# Mutating a minibinder against a DUF4145 domain-containing protein

The target is a DUF4145 domain-containing protein from Mycobacteriales.

Target sequence: MNVSAPVFLHFAQQILDGSVQVEHSQTARAAAFLARQALEELVDERCAQIGPNLDRATMTSKLIILRVLGDEPDAEAAASAWHGLSHACHHHAYELAPTAEEVRHLCRQVAGLLG

Starting binder sequence: MSKKKKEPTEQELIKKAFNSPSEKEIKKRIFKSLDRSYEEDGLSEEDYESMKKALVKVMNAVAEEQIELEKKK

All structures and changes in binding described here came from computation, not from measurement.

## Helices 2 and 3 against the target's helical face

The first step changed I to E at position 30, in the binder's second helix, and left the ranking essentially unchanged. Isoleucine had rested against target F8 and L34, whereas glutamate only grazed F8 and Q37. The binder shifted, giving up its R29 links to target S4 and E41 while forming hydrogen bonds to target R36 and Q37. These may have offset the losses. The starting design remained the current lead.

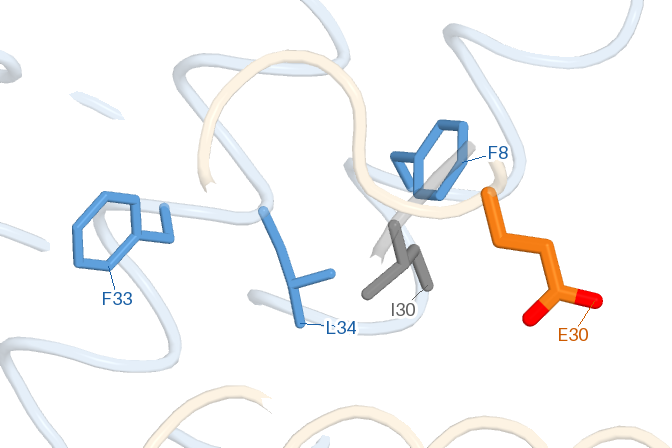
I to E at position 30, with the old side chain in gray, the new one in orange, and target F8, F33 and L34 in blue. Each close-up shows one of several predicted models, with close polar atoms joined by dashes; some don't hold up in repeat predictions, and the text doesn't count them.

Next came K to I at position 57 and V to Y at position 58, a pair that scored below the current lead. In helix 3, K57 had lain against target V22, and V58 against F11, I15 and L34. Tyrosine may have been too large for that hydrophobic patch, but the variant could not be placed reliably, so the cause remained uncertain.

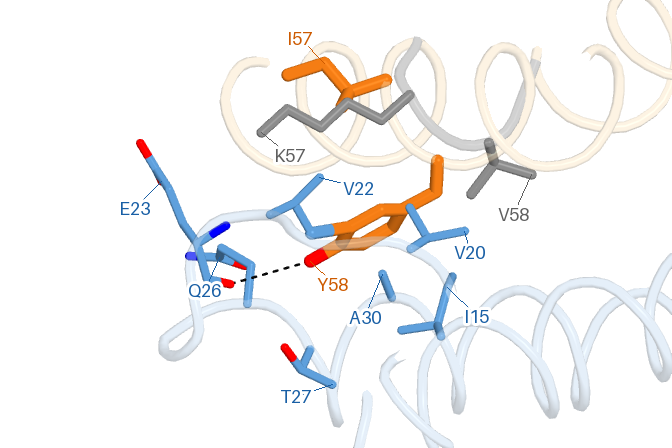
K to I at position 57 and V to Y at position 58, with target residues including I15, V20 and V22.

With R to K at position 29 and S to L at position 37, the modelled interface improved greatly. Lysine kept arginine's hydrogen bond to target S4 and salt bridge to target E41, and also leaned against F8. Serine had only skimmed target F33 and R36, while leucine reached F33, C89 and H90. Covering that surface with a nonpolar side chain plausibly helped, though neither mutation was tested alone. Both were carried forward in the current lead.

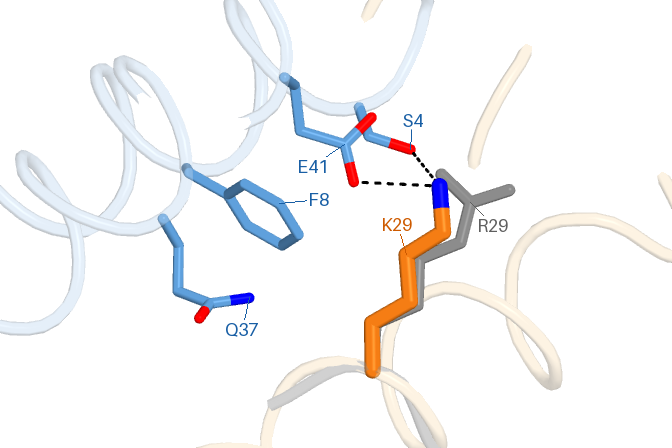
R to K at position 29, with target S4, F8, Q37 and E41.

## Around the target's F11 and Q26

Changing F to H at position 18, in helix 1, produced a design that scored level with the current lead. Phenylalanine had touched target F11, but the more polar histidine found no lasting partner. Binder A61 picked up contact with F11 and V58 with target L34, perhaps compensating. The mutation was not kept.

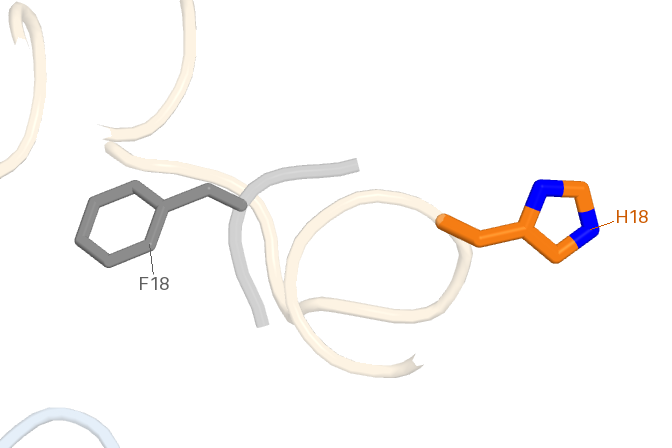
F to H at position 18, with the old binder laid onto the new pose and no target residue near enough to draw.

A to F at position 61 was expected to leave affinity about the same. The small helix 3 alanine had just brushed target V20, and the ring extended to Q14, S19 and V20. The extra contact brought no evident benefit, so alanine stayed.

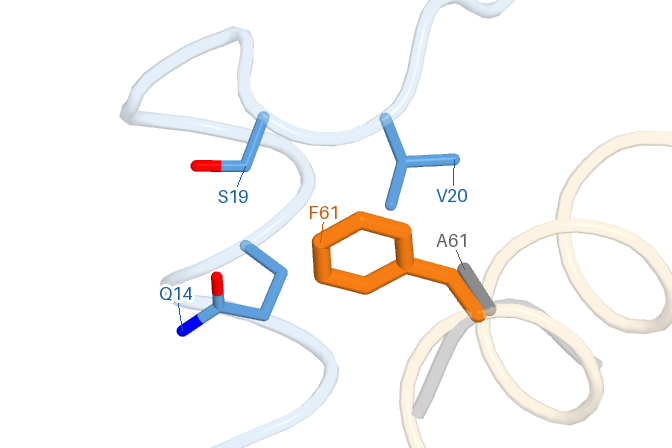
A to F at position 61, with target Q14, S19 and V20.

Together, M to E at position 51 and K to Y at position 57 were predicted to destabilize the complex severely. M51 had nestled among target Q26, R29, A30 and F33, while K57 touched V20 and hydrogen-bonded to the backbone of Q21. Burying a carboxylate in methionine's place could be costly. However, no dependable pose emerged, and the loss of K57 could also have mattered.

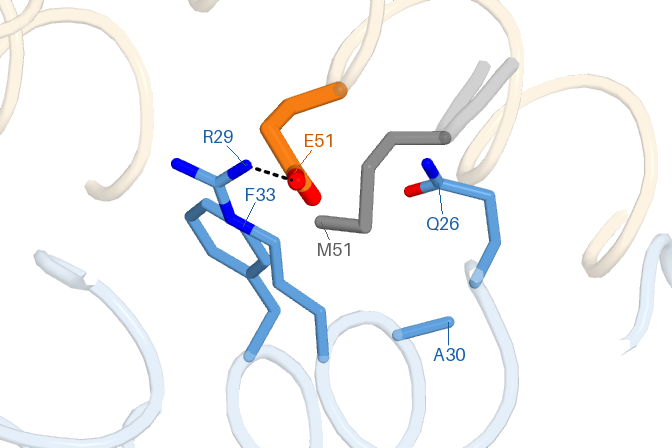
M to E at position 51, with target Q26, R29, A30 and F33.

Swapping L to F at position 13 made no real difference to the ranking. Both side chains sat against target P6 from helix 1, suggesting that either hydrophobic shape could cover the proline. Leucine was retained.

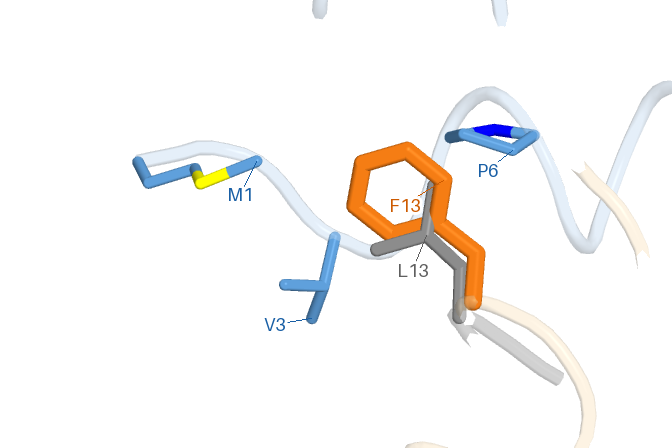
L to F at position 13, with target M1, V3 and P6.

After S to K at position 50, the modelled interface was neither better nor worse. Serine's hydrogen bond to target E23 became a salt bridge, and contact with Q26 persisted. Pairing charges near solvent often gains little, because water already satisfies them, which may explain the tie. The current lead stood.

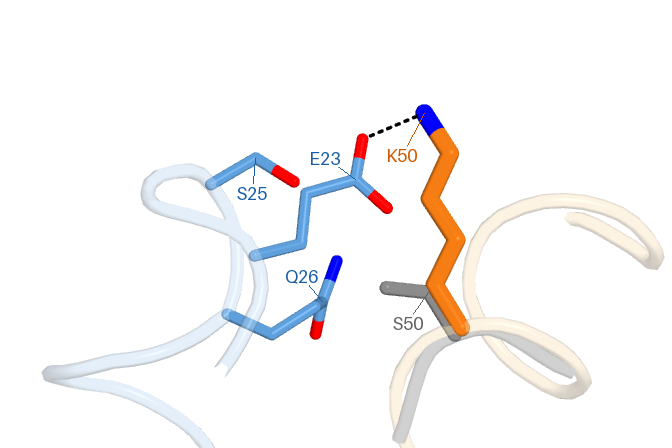
S to K at position 50, with target E23, S25 and Q26.

## The surface around target F33 and L34

The combination of S to M at position 33 and D to Y at position 47 ranked far lower than the current lead. Serine had fitted against target F33 and hydrogen-bonded to Q37. Aspartate had formed a salt bridge with target R29 and a hydrogen bond with Q26. Replacing these compact polar groups with bulky ones probably disrupted the fit, although the variant's placement was too uncertain to show how.

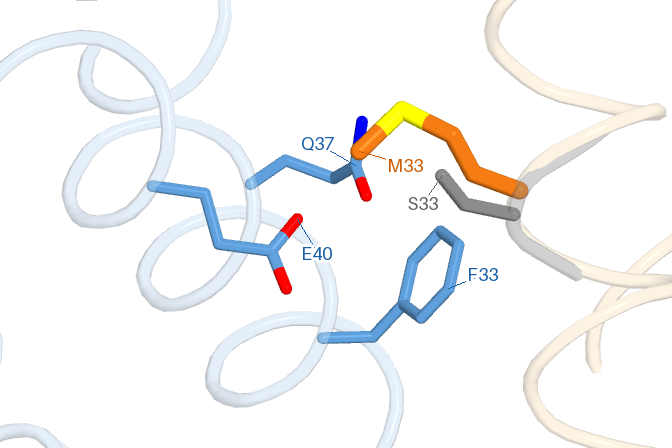
S to M at position 33, with the variant laid onto the earlier design's pose beside target F33, Q37 and E40.

On its own, I to L at position 30 was expected to enhance affinity. Leucine still met target F8 and L34, but touched Q37 in place of F11. Elsewhere, binder F18 reached target V7, A61 reached F11, and E65 regained a hydrogen bond to H10, while some other contacts lapsed. The two side chains are isomers, so their different branching presumably let the helices settle more comfortably. This design became the current lead.

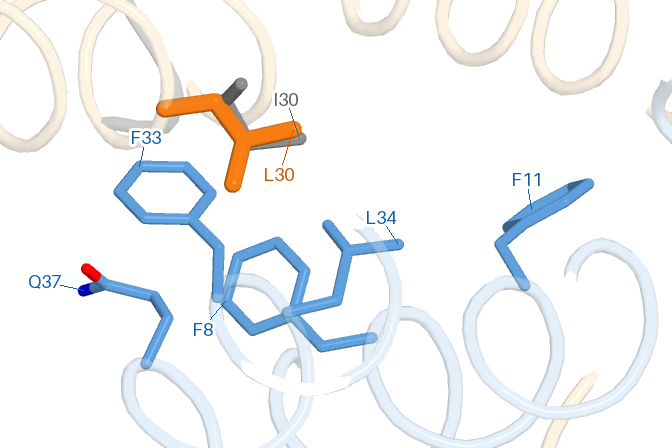
I to L at position 30, with target F8, F11, F33, L34 and Q37.

The modelled interface deteriorated sharply with L to H at position 37 and L to F at position 55. Histidine kept contact with target F33 but lost C89 and H90. At position 55, phenylalanine spread beyond F33 to target A30 and L34, while binder S33 came away from F33. Lost coverage, crowding by the new ring, or both could have been responsible.

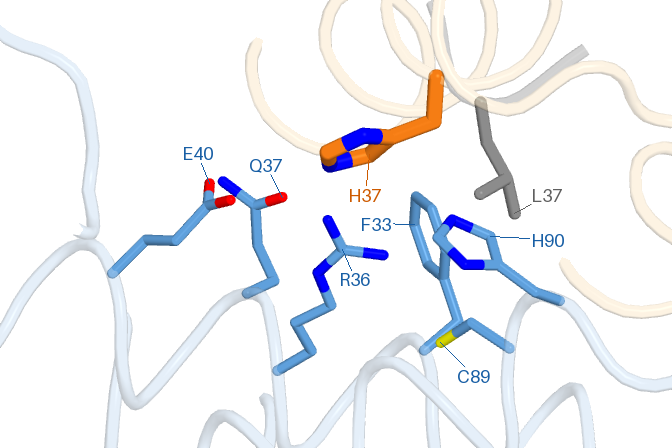
L to H at position 37, with target residues including F33, C89 and H90.

## The target's N-terminal stretch and its neighbors

A design carrying F to W at position 18 and V to T at position 62 ranked alongside the current lead. Tryptophan touched target V7 and F11, just as phenylalanine had. Threonine kept valine's contact with F11, reached H10 and hydrogen-bonded to Q14. Losses elsewhere, including binder M51's contact with target Q26, may have cancelled any gain. Neither mutation was adopted.

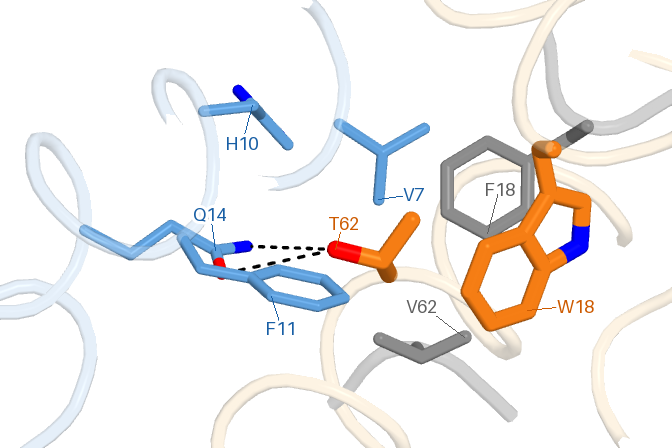
F to W at position 18 and V to T at position 62, with target V7, H10, F11 and Q14.

Pairing A to L at position 17 with L to M at position 30 was expected to reduce affinity. The larger residue at 17, in helix 1, touched target V7 instead of V3. Methionine held on to target F8 and L34 but not Q37. Its flexible chain may have fitted less well than leucine, though the two mutations' effects could not be separated.

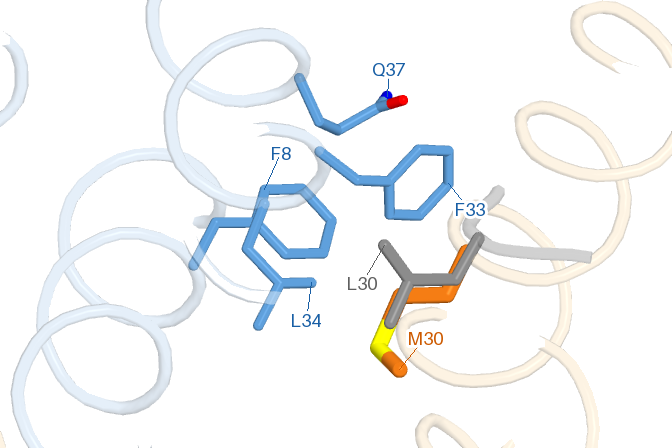
L to M at position 30, with target F8, F33, L34 and Q37.

S to R at position 20, made with K to N at position 29, scored below the current lead. Arginine, like serine, hardly engaged target V3. Asparagine only grazed Q37, forfeiting lysine's hydrogen bond to S4, contact with F8 and salt bridge to target E41. A short, neutral side chain at 29 seemed the likelier cause, since it lacked both reach and charge.

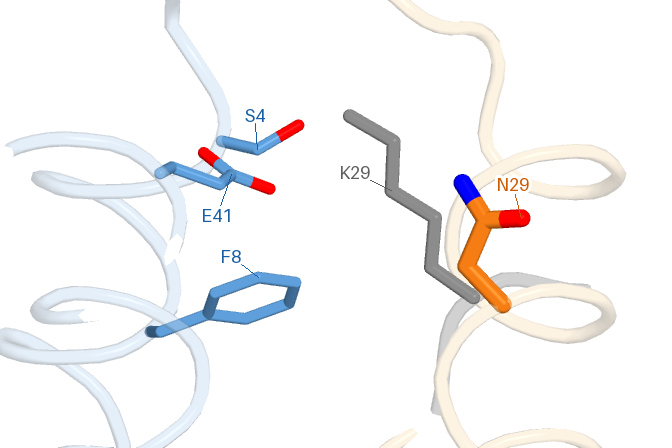
K to N at position 29, with target S4, F8 and E41.

P to N at position 21 and D to E at position 41 were jointly predicted to stabilize the complex. Proline, in the loop after helix 1, had simply touched target V3. Asparagine hydrogen-bonded to S4 and the V3 backbone, and binder S20 and K29 gained hydrogen bonds to target N2. The longer acid at 41 kept its hydrogen bond to H90 and restored a salt bridge to target R36 that the starting design had made. Either site could have supplied the gain, and both mutations joined the current lead.

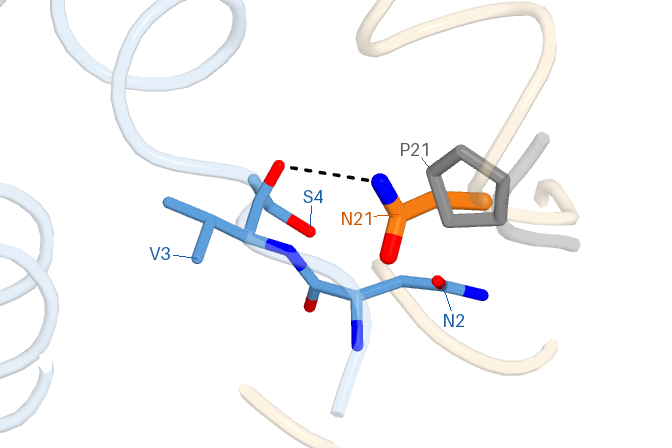
P to N at position 21, with target N2, V3 and S4.

## The flanking helices, 1 and 3

Introducing L to W at position 13 and A to H at position 54 gave a design that ranked much lower. Tryptophan kept leucine's contacts with target P6 and L114. Histidine extended past alanine's partner, target V22, to E23 and Q26. Binder L37 lost target C89, D47 lost its hydrogen bond to Q26, and binder R36 approached the like-charged target R36. The added bulk may have pushed the binder out of register.

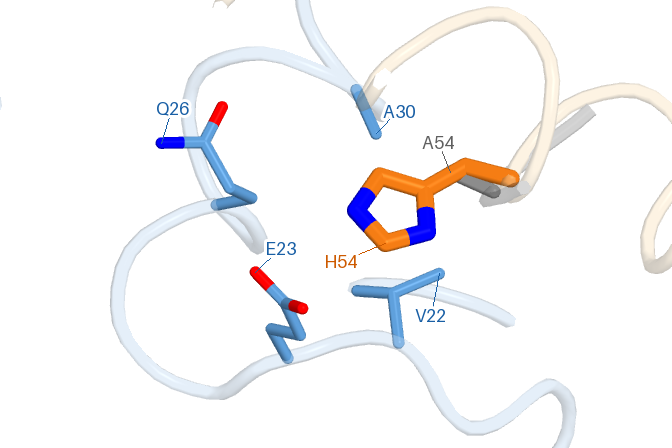
A to H at position 54, with target V22, E23, Q26 and A30.

With Q to M at position 11, the modelled interface deteriorated. Neither side chain made persistent contact with the target, yet binder S20, N21 and K29 all lost interactions with target N2. An indirect effect through helix 1 was possible, but the contacts did not reveal how it would arise.

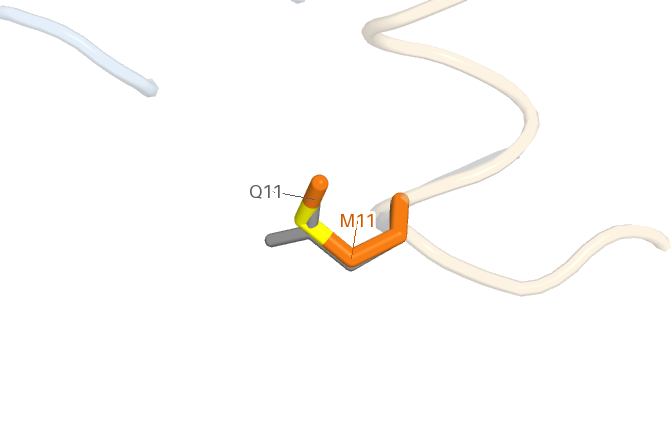
Q to M at position 11, with no target residue near enough to draw.

E to R at position 25 and E to D at position 65 were together predicted to destabilize the complex. E25, in helix 2, had only brushed target N2, and arginine found no stable partner. E65 had hydrogen-bonded to target H10 and lain against H10 and F11, which the shorter aspartate scarcely reached. Binder S20 also lost its hydrogen bond to N2. Reduced reach at 65 was a plausible cause, though the charge reversal at 25 may have contributed.

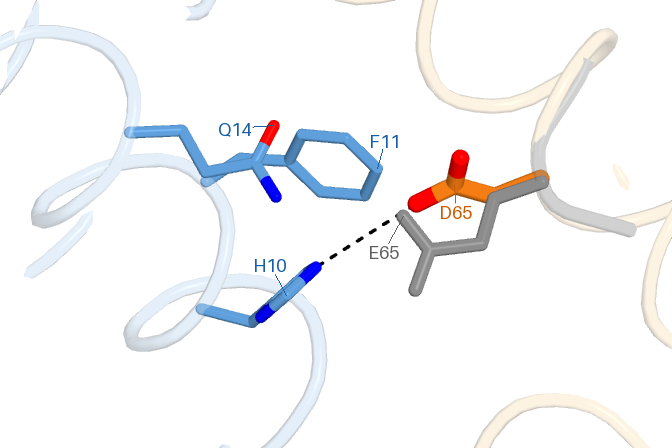
E to D at position 65, with target H10, F11 and Q14.

## What the target wants from a binder

The best design, which ranked far higher than the start, carried N21, K29, L30, L37 and E41.

Final binder sequence: MSKKKKEPTEQELIKKAFNSNSEKEIKKKLFKSLDRLYEEEGLSEEDYESMKKALVKVMNAVAEEQIELEKKK

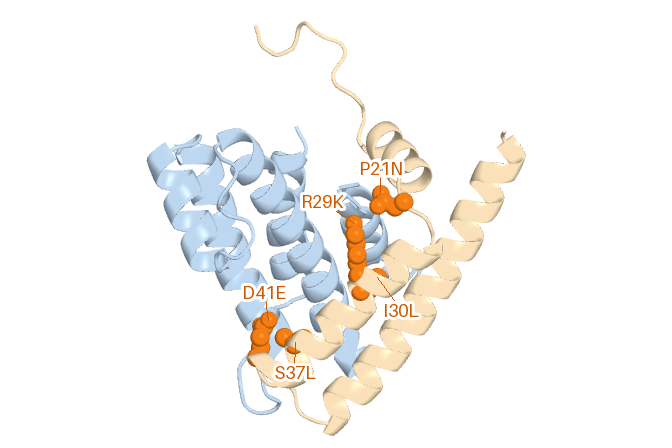
The final complex, with the target in pale blue, the binder in pale orange and the side chains that differ from the start as orange spheres.

The predictions favored aliphatic side chains over the target's hydrophobic face. Binder L34, L37, M51 and L55 surrounded target F33, with L37 extending to C89 and H90. Binder L30 and V58 covered target F8, F11 and L34. Leucine was the best residue tried at position 30, although glutamate matched isoleucine in a shifted pose.

Around that core, the models favored polar groups with suitable reach: a long cation at 29 for target E41, and acids at 41, 47 and 65 for target R36, R29 and H10, respectively. They also retained a small hydrogen-bonding residue at 33 for target Q37, and asparagine at 21 for the target's N-terminal stretch.

The predictions argued against extra bulk at binder positions 33, 47, 54, 55 and 58, polar replacements at 37 and 51, and shorter side chains at 29 and 65. Each of these warnings came from paired mutations, so none is conclusive alone. Positions 18, 50 and 61 tolerated change without gain, a reminder that more contact did not necessarily mean tighter predicted binding.